The starting design was a helical minibinder of 86 residues, modelled with its second helix lying across strands and loops of the male-specific submandibular salivary gland protein of the golden hamster, Mesocricetus auratus.

The target sequence was: AQHQNLEVSPSEVDGKWHSLYIAADNKSKVSEGGPLRVYVKHLECSDECQTFTIKFYTKVENVCQEHRVVGRKGKDGKYITDFSGQNYFHVVEKADDTMTFHNVNVDDSGKTNVILVVGKGESSSIEQKQRFEKTAEKYDIPKENIEHLVTTDTCNQ

The binder began as: SKVAQTQRAIRRWQNLLNQPADLQAFLNLKFYIKVFIKRAKQFREEAGRQGNRGAQRQLQQQIRQLQRLLRRAKRRVREAKRRAQQ

Every structure and every effect on binding was computed by a predictive model, and none was measured.

In the middle of that second helix, the binder's Phe31 rested against the target's Pro35, Thr58, Phe83 and Ser84. Further along, binder residues Tyr32, Val35, Phe36 and Arg39 covered a patch around the target's Val60, Val63 and Gln65, while at the near end the binder's Leu23 and Leu27 met the target loop containing Asp108 and Ser109. The first helix approached the target's Glu61, and the third supplied a salt bridge from Lys81 to the target's Asp108.

For the binder carrying I33V, association with the target was predicted to be favored over the starting design. Neither isoleucine nor valine at this second-helix position kept in touch with the target. Elsewhere, the binder's Val77 gained a contact with the target's Asp108, while its Ala9 and Phe36 lost the target's Glu61 and Val63, respectively. These shifts did not readily explain the gain. The variant became the parent sequence, the design on which further edits were made.

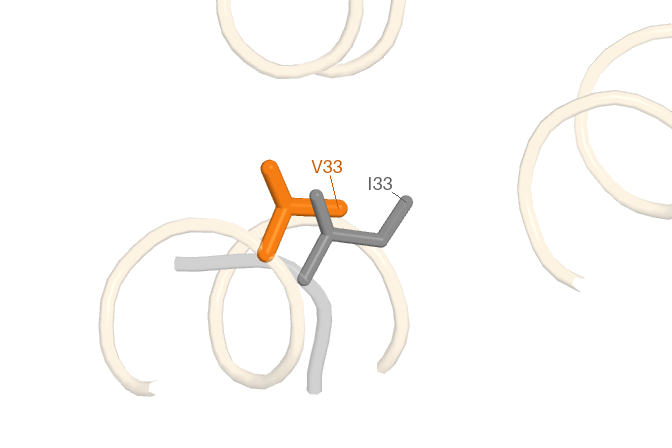
I33V is shown with the old side chain in gray and the new one in orange; target residues, blue in close-ups, were too distant to be drawn here. Throughout, dashed lines are the polar contacts of just the one model drawn; the text goes by what most predictions agree on, which may be fewer bonds.

N28M, applied to this parent, yielded a far looser predicted binder. Asn28, on the second helix, had only grazed the target's Gly33 and Pro35, yet with methionine there the model could not place the binder reliably. Perhaps a longer, nonpolar side chain was hard to accommodate beside the backbone of that loop. The edit was dropped.

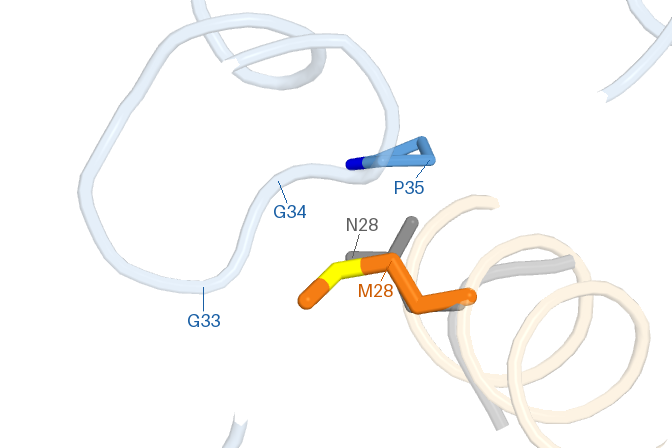
N28M is shown beside the target's Gly33, Gly34 and Pro35.

From what the model said, L27K likely diminished binding, and by a wide margin. The second-helix Leu27 had leaned against the target's Ser109, and the lysine variant had no dependable bound arrangement. A positive charge might have seemed welcome near the target's Asp108, but the result suggested that the nonpolar surface of leucine suited this loop better. Leucine stayed.

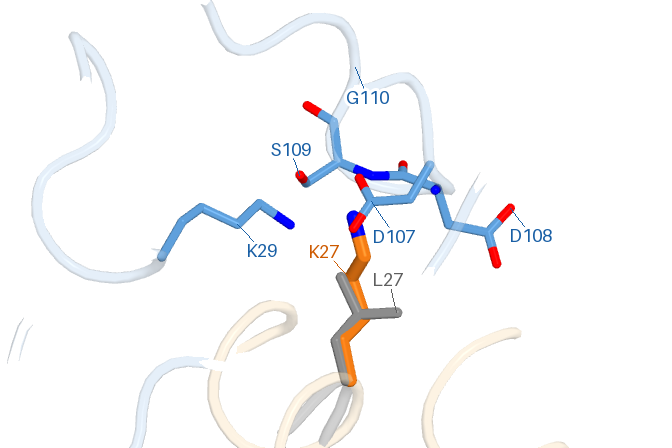
L27K is laid onto the parent's pose, with the target's Lys29, Asp107, Asp108, Ser109 and Gly110.

Variant R39I was predicted to be strongly affinity-enhancing. Arg39, late in the second helix, had touched the target's Val63 and hydrogen bonded to the backbone of its Cys64. Isoleucine gave up that bond and lay against both Val63 and Gln65. Other parts of the binder engaged as well: Gln5 bonded to the backbone of the target's Glu61, Ala9 returned to that same residue, and Leu27 reached the target's Asp108. A compact, branched side chain plausibly fitted this strand better than a long, flexible, charged one. The parent sequence now carried I33V+R39I.

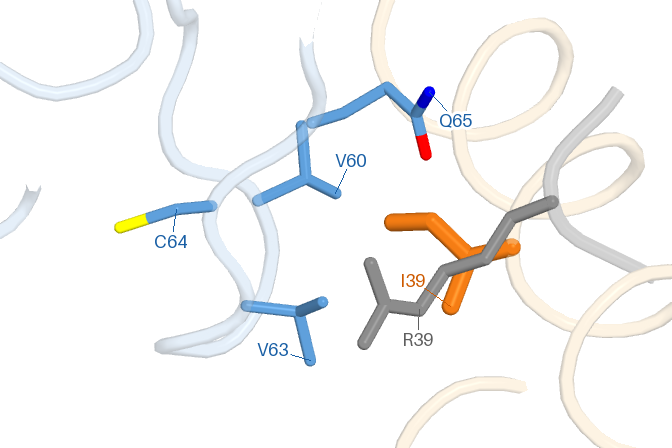
R39I is shown with the target's Val60, Val63, Cys64 and Gln65.

With W13H, affinity for the target was expected to decrease. Trp13, on the first helix, had spanned the target's Val60 and Glu61, whereas histidine kept only Glu61. The binder's Gln5 also lost its hydrogen bond, and its Phe31 lost the target's Ser84. One reading was that a small, polar ring made a poorer cover for this edge of the site than a hydrophobic one. Tryptophan was retained.

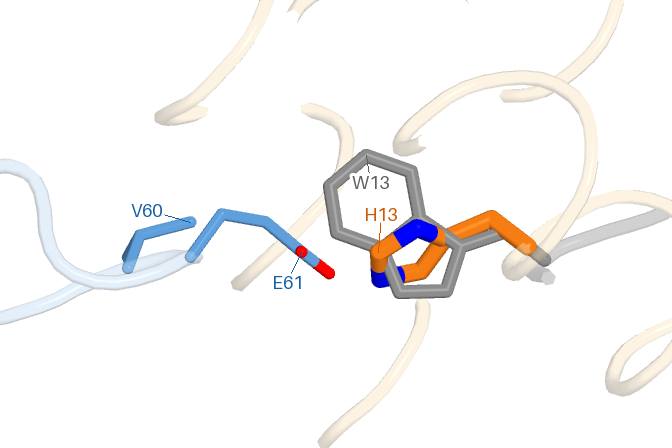
W13H is shown next to the target's Val60 and Glu61.

For the binder carrying L23D, the modelled association was heavily disfavored relative to the parent sequence. Leu23, early in the second helix, had rested on the target's Ser109, and aspartate found no lasting partner. The binder's Gln24 and Leu27 lost contact with the target's Ser28 and Asp108, respectively, and its Tyr32 lost a hydrogen bond to the backbone of the target's Lys59. Trading nonpolar surface for a negative charge near an acidic loop may have unsettled the whole helix. The edit was discarded.

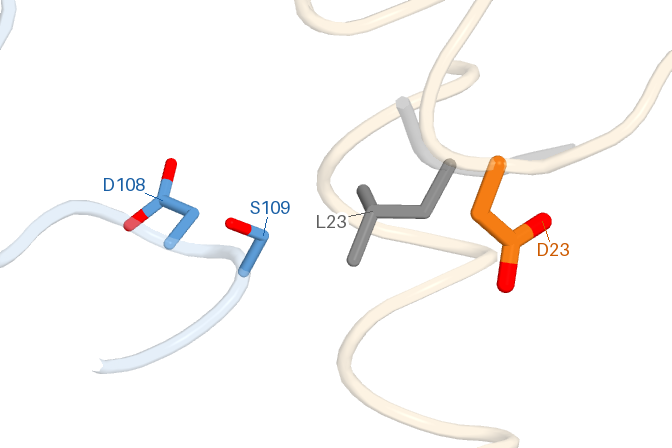
L23D is shown with the target's Asp108 and Ser109.

Y32S, applied to the same parent, yielded a tighter predicted binder. Tyr32, midway along the second helix, had lain against the target's Gly33 and Val60 while bonding to the backbone of its Lys59. Serine merely brushed Gly33 and Val60, and the binder's Phe31 lost the target's Ser84. The contacts alone therefore did not account for the improvement, although the bulky ring may have cost more to accommodate than it returned. The parent sequence became Y32S+I33V+R39I.

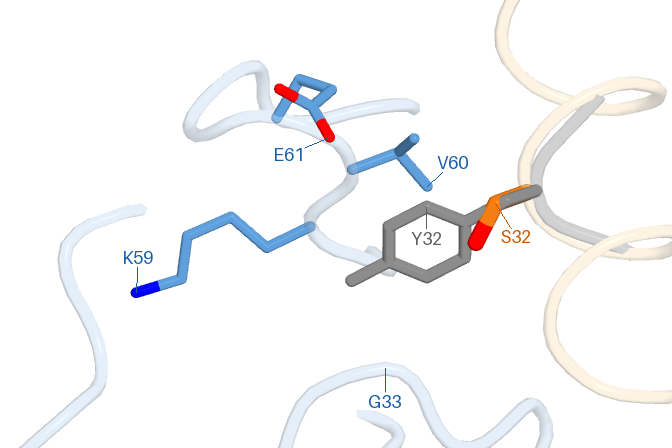
Y32S is shown among the target's Gly33, Lys59, Val60 and Glu61.

According to the model, R12H likely had no real effect on binding. Arg12, on the first helix, had formed a salt bridge with the target's Glu61, which histidine scarcely reached. The binder's Gln5 lost its bond to that glutamate, while its Phe31 regained the target's Ser84. Salt bridges often contribute little when water competes for both charges, and that may have applied here. The parent was unchanged.

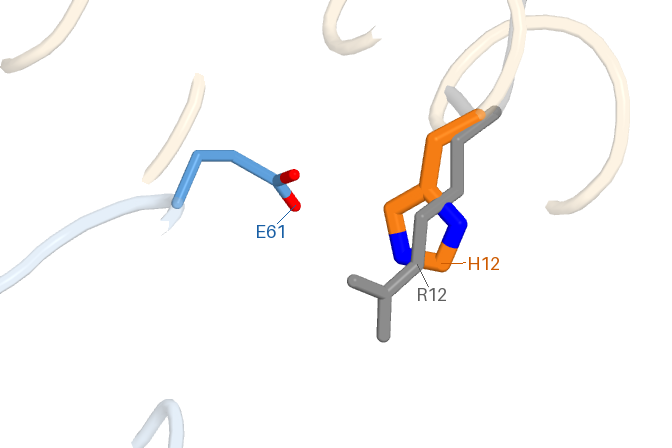
R12H is shown beside the target's Glu61.

Variant I39T was computed to be affinity-preserving. Like isoleucine, threonine sat against the target's Val63, but it engaged the target's Gln65 through hydrogen bonds. Binder residues Phe31, Val35 and Phe36 picked up the target's Ser84, His67 and Val63, respectively, while the binder's Gln24 lost a bond to the target's Ser109 and its Asn28 lost the target's Gly33. Both side chains branch at the beta carbon, which suggested that shape mattered more here than hydrophobicity. Isoleucine remained in the parent.

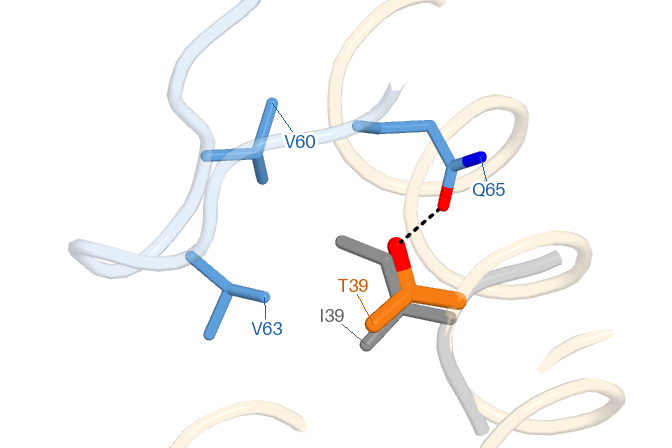
I39T is shown with the target's Val60, Val63 and Gln65.

With A9T, affinity was expected to stay put. Alanine and threonine at this first-helix position both touched the target's Glu61, and no other contact changed. There was apparently room for a slightly larger side chain but no reward for it, so the edit was not carried forward.

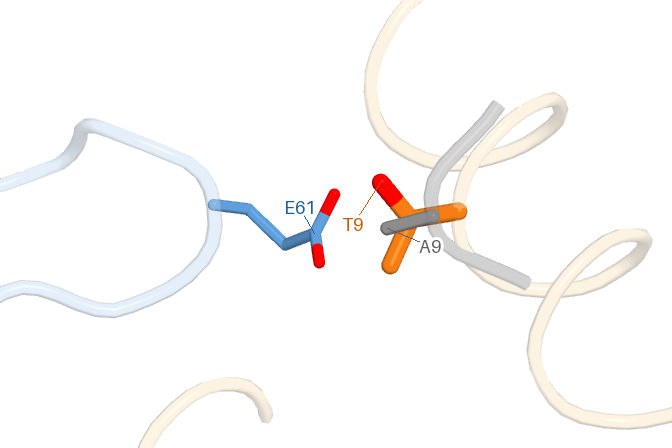
A9T is shown next to the target's Glu61.

For the binder carrying F31Q, association was predicted to be much less favorable than for the parent sequence. Phe31 had nestled against the target's Pro35, Thr58 and Phe83. Glutamine kept Pro35 and touched the target's Ser84, but let go of Thr58 and Phe83. The binder's Asn28 shifted from the target's Ser28 and Gly33 to Pro35, its Gln42 lost a hydrogen bond to the target's Gln65, and its Val35 gained the target's His67. A flexible amide was probably a poor substitute for an aromatic ring on this largely nonpolar patch. Phenylalanine stayed.

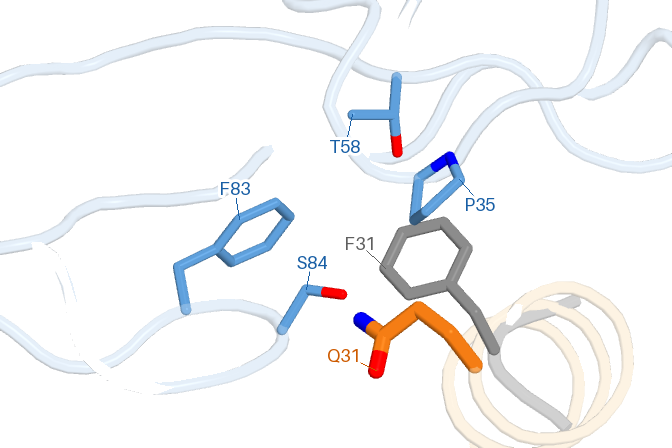
F31Q is shown with the target's Pro35, Thr58, Phe83 and Ser84.

V35N yielded a looser binder in the prediction. Val35, one helical turn beyond Phe31, had pressed against the target's Val60 and Gln65. Asparagine only skimmed those residues and the target's His67, and the bond from the binder's Gln42 to Gln65 disappeared. These strands seemed to prefer a branched, nonpolar partner at this spot, and the parent kept valine.

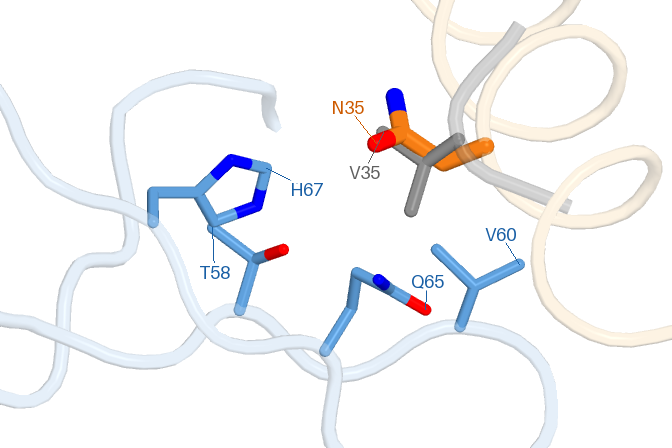
V35N is shown among the target's Thr58, Val60, Gln65 and His67.

The model indicated that F31V likely diminished binding greatly. Valine held on to the target's Pro35 but fell short of its Thr58 and Phe83, and the surrounding contacts rearranged just as they had with glutamine. Since a polar and a nonpolar replacement both fared badly, hydrophobicity alone appeared insufficient, and the reach and flat face of the ring were probably what counted. This edit was also set aside.

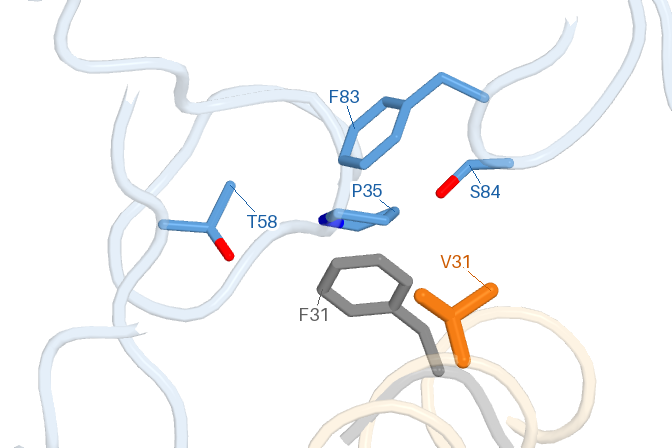
F31V is shown with the target's Pro35, Thr58, Phe83 and Ser84.

Variant W13F was predicted to preserve affinity. Phenylalanine kept the target's Glu61 and lost its Val60. The binder's Gln5 exchanged its hydrogen bond for a contact with the target's Val63, its Arg12 settled against Glu61, and its Phe31 regained the target's Ser84. Histidine had also lost Val60 and the Gln5 bond, so those losses alone could not explain its poorer showing; the greater hydrophobicity of phenylalanine may have made the difference. The parent kept tryptophan.

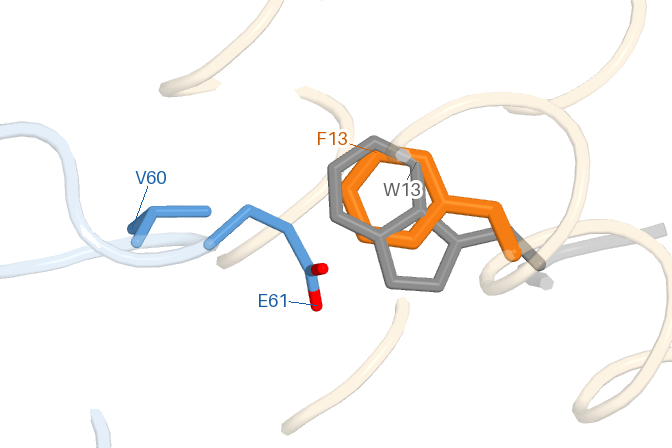
W13F is shown beside the target's Val60 and Glu61.

With K81R, affinity was expected to hold level. On the third helix, arginine lay against the target's Asp108 and formed a salt bridge with it, just as lysine had. Either long, positive side chain seemed to serve, and lysine was left in place.

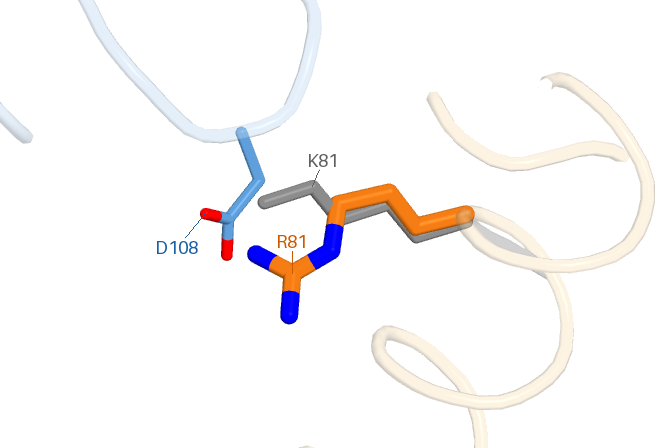
K81R is shown with the target's Asp108.

For the binder carrying Q5E, the computed association was on par with the parent sequence. Gln5, early in the first helix, had hydrogen bonded to the backbone of the target's Glu61. Glutamate, which lacks the amide donor, made only a glancing contact with the target's Val63. The bond thus appeared dispensable, and the edit was not adopted.

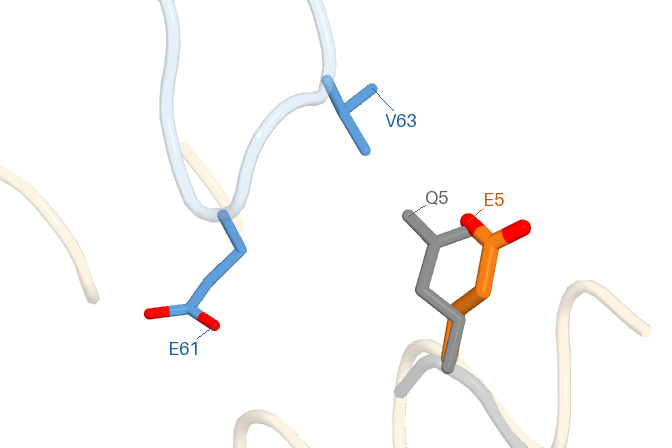
Q5E is shown with the target's Glu61 and Val63.

The best design overall was Y32S+I33V+R39I, which was predicted to bind far better than the starting design and had a confidently modelled interface.

Its sequence was: SKVAQTQRAIRRWQNLLNQPADLQAFLNLKFSVKVFIKIAKQFREEAGRQGNRGAQRQLQQQIRQLQRLLRRAKRRVREAKRRAQQ

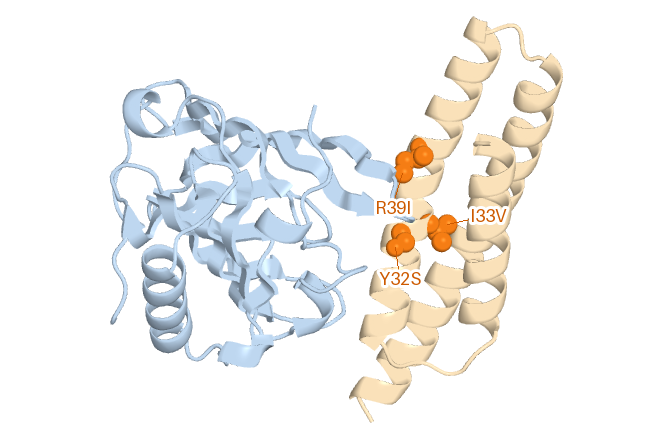
The whole final complex is shown with the target in pale blue, the binder in pale orange and the side chains of Y32S+I33V+R39I as orange spheres.

Taken together, the predictions favored an interface carried by the binder's second helix. They called for a large aromatic ring at position 31 against the target's Pro35, Thr58 and Phe83, leucines at 23 and 27 beside the target's Asp108 and Ser109, and a nonpolar valine at 35 against the target's Val60 and Gln65. Binder position 39 did best with a compact, branched side chain, either isoleucine or threonine. Position 28 favored asparagine, which in the final design bonded to the backbone of the target's Ser28, and smaller residues were preferred at 32 and 33 for reasons the contacts left open.

Outside that helix, the predictions favored a hydrophobic aromatic ring at binder position 13 and tolerated the edits tried at 5, 9, 12 and 81. The things to avoid were aspartate at 23, lysine at 27, methionine at 28, loss of the ring at 31, more polar replacements at 13 and 35, and a return to the bulkier tyrosine and arginine at 32 and 39.